The target was a YfiR family protein from Desulfobacter hydrogenophilus, possibly a single domain of it. Its site was largely helical, mixing hydrophobic and charged side chains, with strands and loops alongside. Every structure and binding effect described here was computed, not measured.

Target sequence: MAVLIYLYNFSKFIRWPAKAFNNEDELFVIGVVGKDAFLEISAVLESGKIGTHDISVRYYSKIDEIKGCHLLYIHQKTPDFWQPLIRKLKNSGTVMVGEASTFARQGGMIQFMTIKNKLRFIINFKAVKAAGFDLDSRLLSLALELIK

Starting minibinder, 92 residues: MRRFSFTVRVNRRRKSPAEFLSRLIKIARKVIKAVKDIQDKEYREDIEFIADGLKSIYEEYKARVRLTEEDREKAREFERDLRELERRIREL

The predicted pose of the binder on its target:
Amino acid sequence: MAVLIYLYNFSKFIRWPAKAFNNEDELFVIGVVGKDAFLEISAVLESGKIGTHDISVRYYSKIDEIKGCHLLYIHQKTPDFWQPLIRKLKNSGTVMVGEASTFARQGGMIQFMTIKNKLRFIINFKAVKAAGFDLDSRLLSLALELIK
Amino acid sequence: MRRFSFTVRVNRRRKSPAEFLSRLIKIARKVIKAVKDIQDKEYREDIEFIADGLKSIYEEYKARVRLTEEDREKAREFERDLRELERRIREL
Repeated sequence: MAVLIYLYNFSKFIRWPAKAFNNEDELFVIGVVGKDAFLEISAVLESGKIGTHDISVRYYSKIDEIKGCHLLYIHQKTPDFWQPLIRKLKNSGTVMVGEASTFARQGGMIQFMTIKNKLRFIINFKAVKAAGFDLDSRLLSLALELIK
Repeated sequence: MRRFSFTVRVNRRRKSPAEFLSRLIKIARKVIKAVKDIQDKEYREDIEFIADGLKSIYEEYKARVRLTEEDREKAREFERDLRELERRIREL
């Protein structure tokens, strides 16, 4: 539920490098991979824009299908599933968001967690900066932890 | 359809305004319910973050889509829920 709005906000509050887009009309792609918990969320997200770019939500069933994705939500906690994704996408211009408990520390960029029934997140600041992204101060202040 | 890509809009089915607004209302009410149990002022900023995102999505939709009279009544329902959420945030 709140995950949808956080994905939108992450997209808004990340400074995307110029090379993330080939032109002004290119769509901003939010990808979802793993178990399907969010199939009905597309219409809500797709009403938004990131700069001049209309948001598009894409559902991937296989790691090899992931192309041209700006923000990827990995809805699967199994390390054998998401560890290869981190390695594959590390320098591809994709910001990776996961929910597994070691996701951020193993090079995932943003990790959701639940504390006292509240959805929170941590940021691997080192991984984010290494990938060439910059983060708005609002994201930094809201994160429970910044891994440096 | 282009043969090498699905244009992003080809794979998207546009929801009716009523369906879209109903989903926004559902989200807003779940957030309002969650806020009722919060006494932690640090979480206030997280809830504001969510509320601001909801508002932005709604305003962008409203700017693009013409609403019928029926849909405008549902839009007013969402706007009331959003105001209620904002009020509860101020009270944290």

Each trial made replacements in the binder and was compared with the reference, the best design up to that point.

Trial 1, Ile50→Leu, ranked far lower than the starting design. Ile50, in the binder's third helix, had packed against the target's Ile5 and Tyr6. Leucine is just as large but branches differently, and the variant had no reliable pose to show why that mattered.

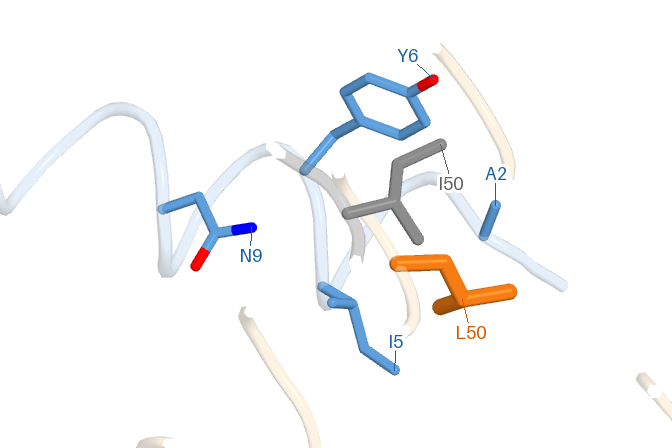
Ile50→Leu near the target's Ile5 and Tyr6, with the old side chain gray, the new one orange and target residues blue. Dashes in these pictures mark polar contacts in a single prediction; some don't hold up in repeat predictions, and the text doesn't count them.

Trial 2, Lys30→Val/Ser56→Leu, scored far below the reference. Val30, in the second helix, still touched the target's Met1. Leu56, in the third, lay against the target's Tyr8 and Lys12 but lacked serine's hydrogen bond to Tyr8. The binder shifted and lost packing on the target's Arg120 and Arg138, perhaps to accommodate the bulkier leucine.

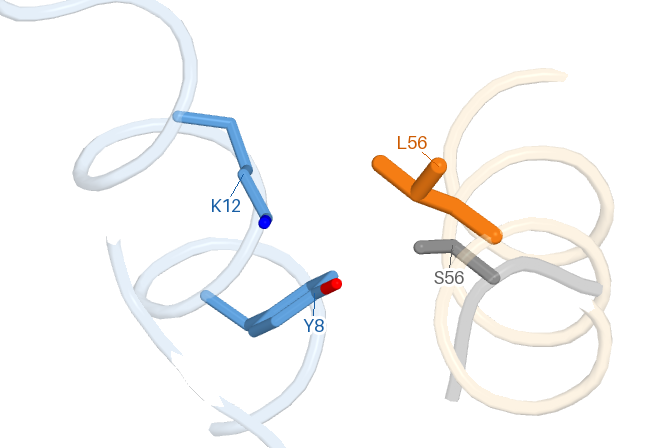
Ser56→Leu beside the target's Tyr8 and Lys12.

In trial 3, Phe49→Ser/Tyr61→His, the modelled interface deteriorated sharply, leaving no dependable pose. Both positions lay in the third helix. Phe49 had nestled among the target's Tyr6, Asn9, Phe13, Arg138, Leu139 and Leu142, while Tyr61 had rested on its Ser47. Serine probably left that pocket underfilled, although the replacements were not separated.

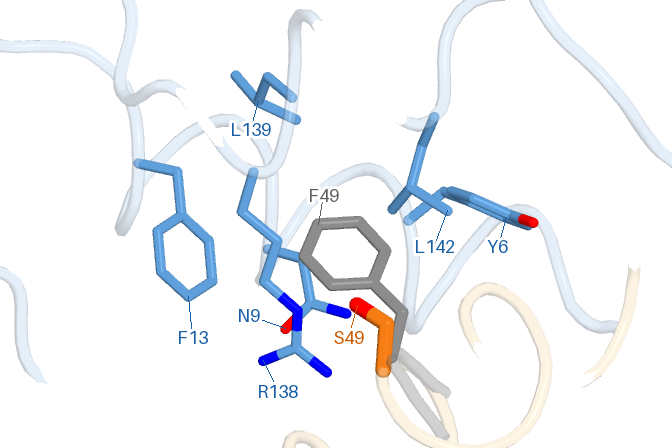
Phe49→Ser laid onto the earlier pose, among the target's Tyr6, Phe13, Leu139 and Leu142.

Trial 4, Leu24→Thr, was far inferior by the score. Both side chains only grazed the target's Val44, so direct contact explained little. The binder moved and lost packing on the target's Arg120, possibly because threonine, which suits helices less well, unsettled the second helix.

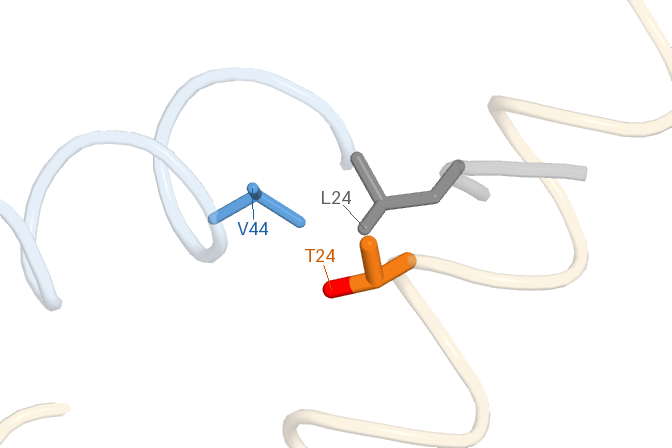
Leu24→Thr next to the target's Val44.

Trial 5, Asp40→His/Glu48→Val, was predicted to be very damaging and gave no trustworthy pose. The binder's Asp40, in a loop, had formed a salt bridge with the target's Lys118, and Glu48, in the third helix, had just brushed its Arg138. Removing two acids facing basic residues may have been the cost.

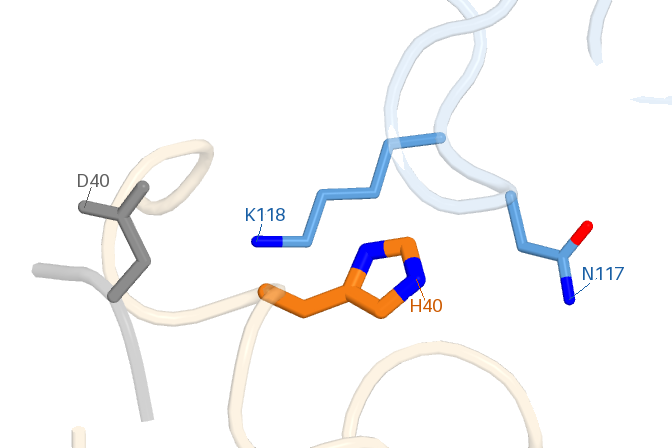
Asp40→His laid onto the earlier pose, by the target's Asn117 and Lys118.

Trial 6, Ile50→Ala, also ranked far lower, with the binder's placement uncertain. Alanine's lone methyl group could cover little of the target's Ile5 and Tyr6, though size alone could not account for leucine's earlier result.

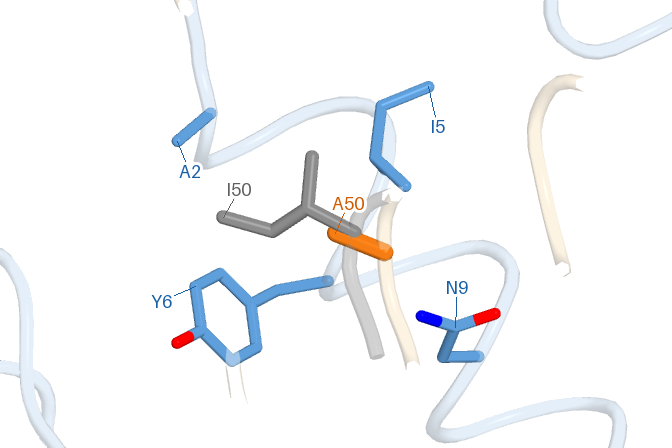
Ile50→Ala laid onto the earlier pose, facing the target's Ile5 and Tyr6.

Trial 7, Phe49→Tyr, scored far below the reference. Adding a single hydroxyl left no convincing pose, suggesting that the largely hydrophobic pocket around the ring lacked either room or a partner for a polar tip.

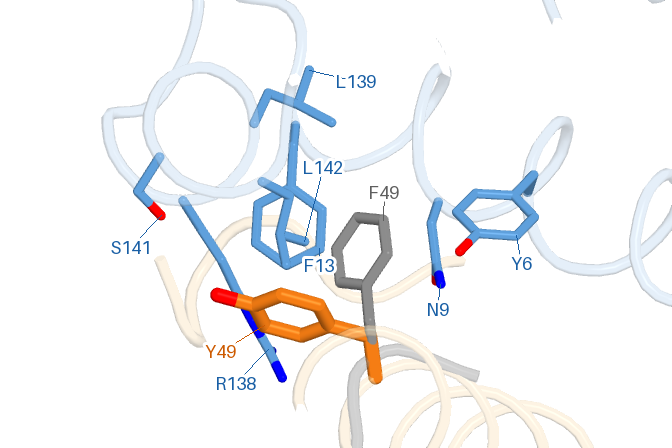
Phe49→Tyr laid onto the earlier pose, among the target's Phe13, Leu139, Ser141 and Leu142.

With trial 8, Arg23→Tyr, the modelled interface improved. Arginine, in the second helix, had packed on the target's Glu40 and hydrogen-bonded to its backbone. Tyrosine kept the packing and also reached the target's Val44, whose hydrophobic surface plausibly suited a ring. The pose shifted, bringing the binder's Ile38 onto the target's Lys118 and Tyr43 onto its Leu119. This became the reference.

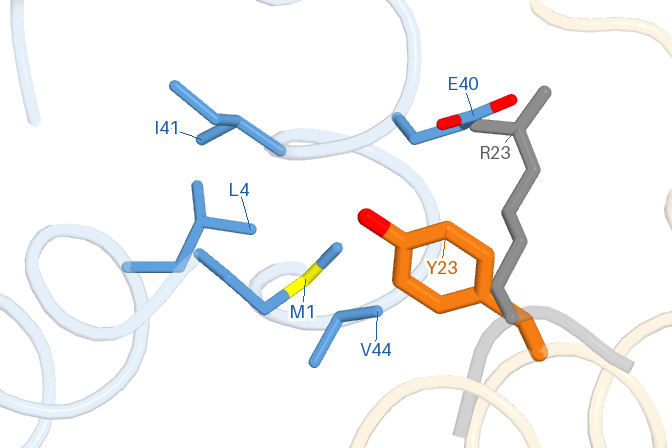
Arg23→Tyr beside the target's Glu40, Ile41 and Val44.

Trial 9, Tyr43→Phe/Glu60→Arg, was far inferior by the score, and no pose could be trusted. In the third helix, Tyr43 had hydrogen-bonded to the backbone of the target's Leu119, and Glu60 had bonded to its Tyr8, Lys12 and Lys49 backbone. Phenylalanine lacked the hydroxyl and arginine brought positive charge toward two lysines, so either could have hurt.

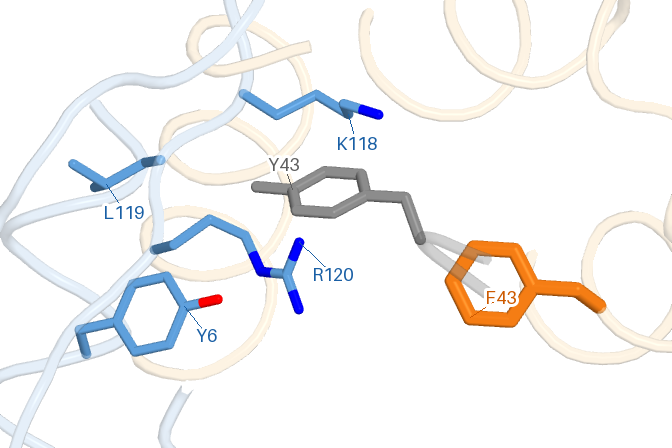
Tyr43→Phe laid onto the earlier pose, near the target's Lys118, Leu119 and Arg120.

Trial 10, Thr7→Val/Leu54→Phe, ranked much lower. Thr7, in the first helix, had touched the target's Tyr59 and Tyr60, whereas valine made no lasting contact. Phe54, in the third, gained packing on the target's Ile5 and Ile41, but the binder's Asp40 lost its salt bridge and Tyr43 its hydrogen bond. The added packing apparently did not compensate.

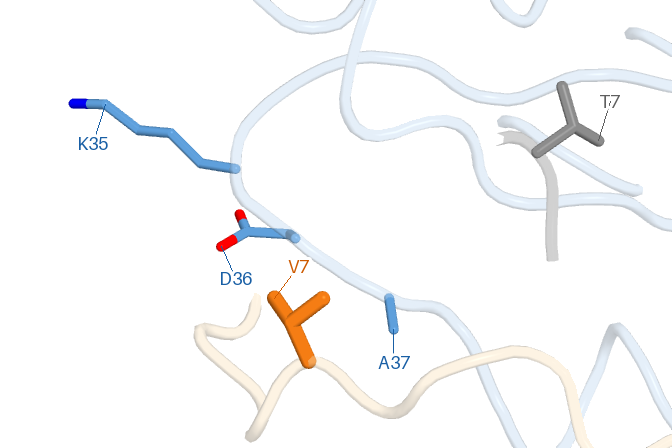
Thr7→Val with the old binder laid onto the new pose, near the target's Lys35, Asp36 and Ala37.

Trial 11, Ile27→Lys, scored below the reference. Isoleucine, in the second helix, had packed on the target's Met1 and Val44; lysine retained only Met1. The binder's Glu60 also lost its bonds to the target's Tyr8 and Lys12. A charged side chain seemed a poor match for this hydrophobic patch.

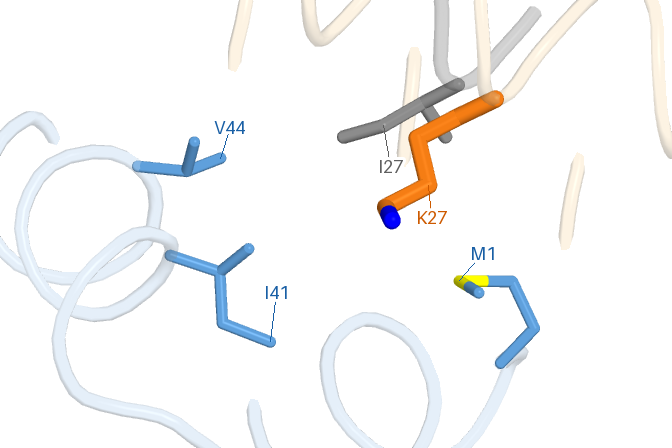
Ile27→Lys facing the target's Met1, Ile41 and Val44.

Trial 12, Asp46→Glu/Ile50→Leu, was superior by the score and became the reference. The binder's longer Glu46, in the third helix, kept aspartate's salt bridge to the target's Arg120 and its contact with Leu142. Leu50 packed on the target's Ala2 as well as Ile5 and Tyr6. Since the same leucine had fared badly in trial 1, its fit probably depended on Glu46, the inherited Tyr23 or both.

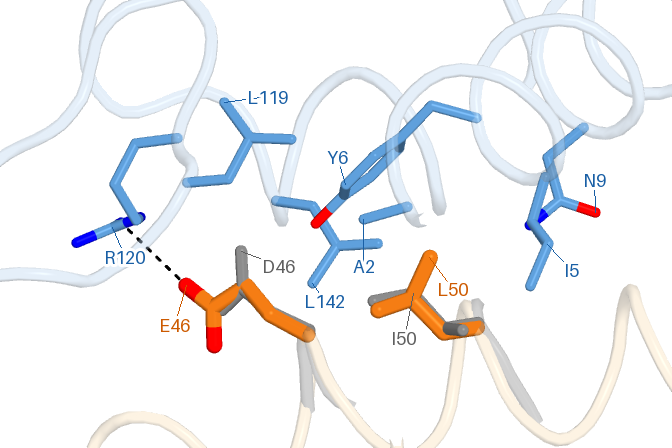
Asp46→Glu/Ile50→Leu with the target's Ala2, Ile5, Tyr6, Arg120 and Leu142.

Trial 13, Arg9→Tyr/Ile57→Leu, was predicted to be damaging. In a binder loop, Tyr9 kept arginine's packing on the target's Tyr59 but could not form its salt bridge with Asp36. Leu57, in the third helix, touched the target's Tyr8 and Val44 as isoleucine had. The binder's Ile38, Tyr43 and Ser56 each lost a contact, and neither replacement could be singled out.

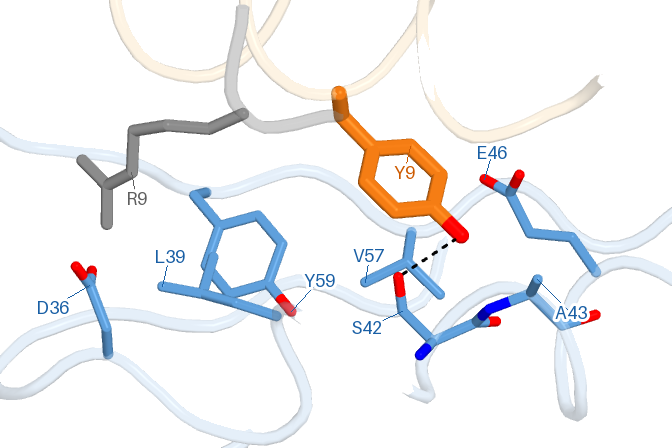
Arg9→Tyr near the target's Asp36 and Tyr59.

Trial 14, Ile27→Trp/Phe49→Lys, ranked far lower and produced no credible pose. It put a bulky ring where isoleucine had fitted against the target's Met1, Ile5 and Val44, and a positive charge into phenylalanine's pocket beside the target's Arg138. Both were plausible sources of strain.

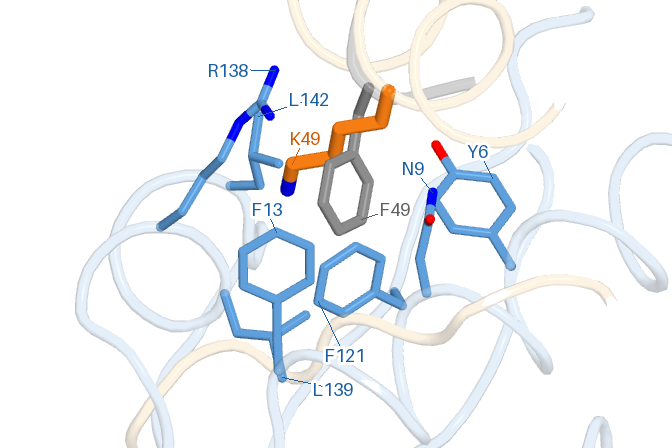
Phe49→Lys laid onto the earlier pose, among the target's Tyr6, Phe13, Arg138 and Leu142.

Trial 15, Val10→Pro/Glu46→Met, was predicted to be tolerated, scoring about level with the reference, which stayed in place. Proline gave up the loop valine's contact with the target's Arg58. Met46 exchanged the salt bridge for packing on the target's Tyr6, Arg120, Phe121 and Leu142, plus a backbone hydrogen bond to Tyr6. These gains may have offset the lost charge pair and some lost packing along the second helix.

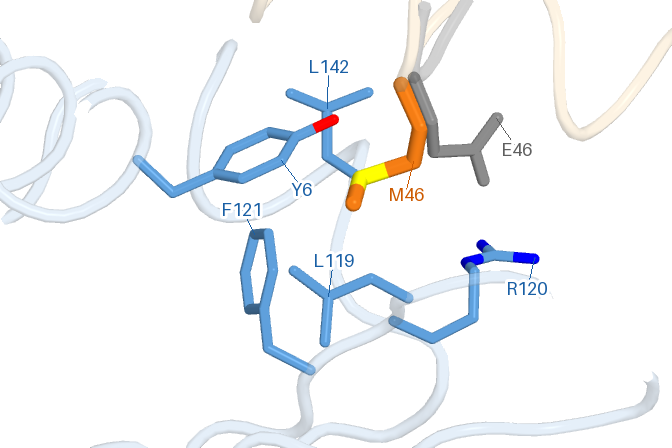
Glu46→Met among the target's Tyr6, Arg120, Phe121 and Leu142.

In trial 16, Glu60→Asp, the modelled interface deteriorated greatly. Aspartate kept the hydrogen bonds to the target's Tyr8 and Lys49 backbone and touched Gly48, but the salt bridge to Lys12 disappeared, as did some packing elsewhere. One carbon shorter, it probably could not reach all of glutamate's partners at once.

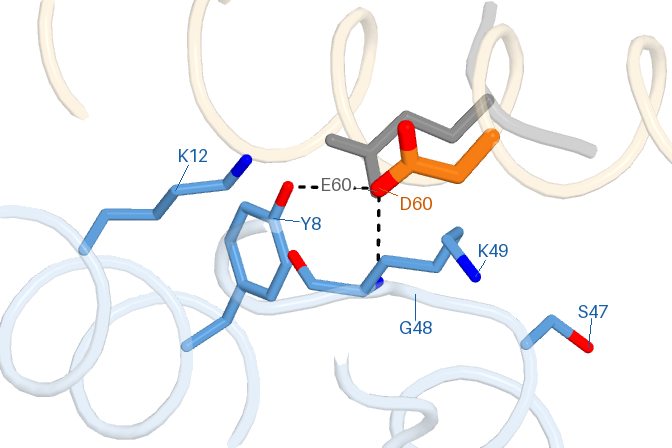
Glu60→Asp near the target's Tyr8, Lys12, Gly48 and Lys49.

Trial 17, Tyr43→Phe, scored far below the reference. Tested alone, phenylalanine lost the hydrogen bond to the target's Leu119 backbone and the packing on Leu119 and Arg120, keeping only Lys118. The hydroxyl appeared to hold the whole ring in position.

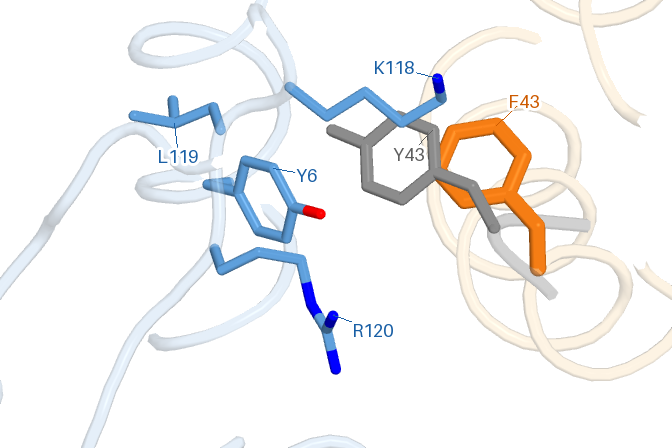
Tyr43→Phe beside the target's Lys118, Leu119 and Arg120.

Trial 18, Arg3→His/Tyr43→Trp, was predicted to be highly damaging. Arg3, in the first helix, had hardly met the target's Lys62 and Glu65, and histidine held no regular contact. Trp43 packed on the target's Lys118 and Arg120 but, like phenylalanine, missed Leu119 and its backbone. That made tryptophan the likelier cause.

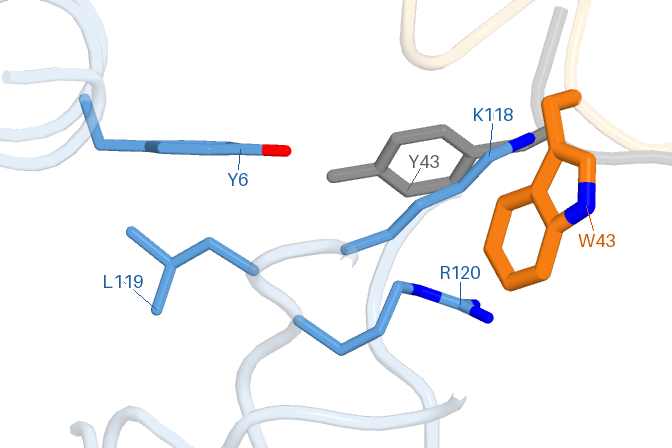
Tyr43→Trp beside the target's Lys118, Leu119 and Arg120.

Trial 19, Lys30→Glu/Ser56→Gly, ranked higher and became the reference. Glu30 still packed on the target's Met1, while Gly56 surrendered serine's hydrogen bond and scarcely touched the target's Tyr8. The binder's Lys26 and Ile27 gained packing on the target's Ile41, and Glu60 on its Gly48, though Arg9 left its Asp36 and Tyr59. Glycine may have let the helix settle more comfortably, the opposite of leucine in trial 2, but Glu30 could also have been responsible.

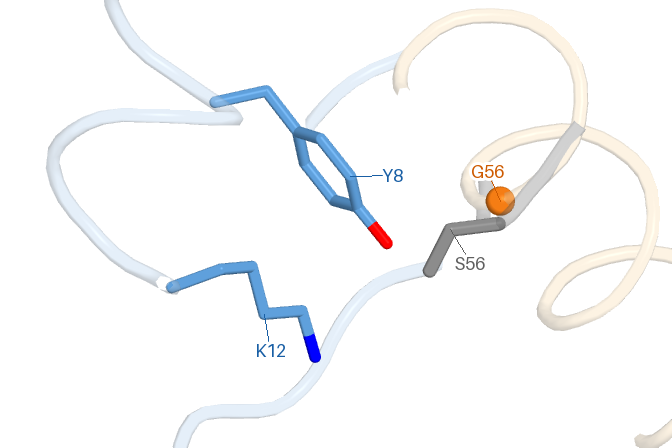
Ser56→Gly beside the target's Tyr8 and Lys12.

That design was the best overall and ranked far above the start, with a confidently predicted interface. It carried Arg23→Tyr/Lys30→Glu/Asp46→Glu/Ile50→Leu/Ser56→Gly.

Final sequence: MRRFSFTVRVNRRRKSPAEFLSYLIKIAREVIKAVKDIQDKEYREEIEFLADGLKGIYEEYKARVRLTEEDREKAREFERDLRELERRIREL

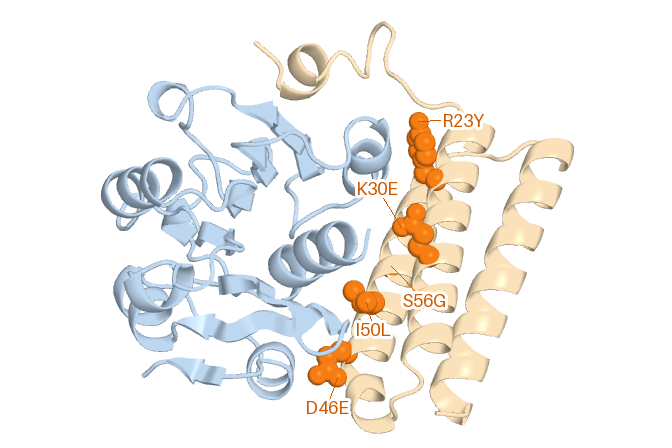
The final complex, with the target pale blue, the binder pale orange and side chains that differ from the start as orange spheres.

The predictions favored a binder whose third helix held three precisely matched side chains: Phe49 in the pocket lined by the target's Tyr6, Phe13, Leu139 and Leu142; Tyr43 bonding to the target's Leu119 backbone; and Glu60 reaching the target's Tyr8 and Lys12. Even the closest substitutes, tyrosine at 49, phenylalanine at 43 and aspartate at 60, were predicted to be very damaging.

Around these, the predictions favored Tyr23, Leu24 and Ile27 along the target's Met1, Ile41 and Val44 patch, and a sizeable aliphatic residue at binder position 50, with leucine advantageous only in the design that also had Tyr23 and Glu46. Acids at binder positions 40, 46 and 52 paired with the target's Lys118, Arg120 and Arg138, although a design with methionine at 46 was tolerated. Paired replacements hinted that position 56 should stay small. The computed results argued against lysine at 27, threonine at 24, alanine at 50, and extra packing that came at the expense of the hydrogen bond from Tyr43.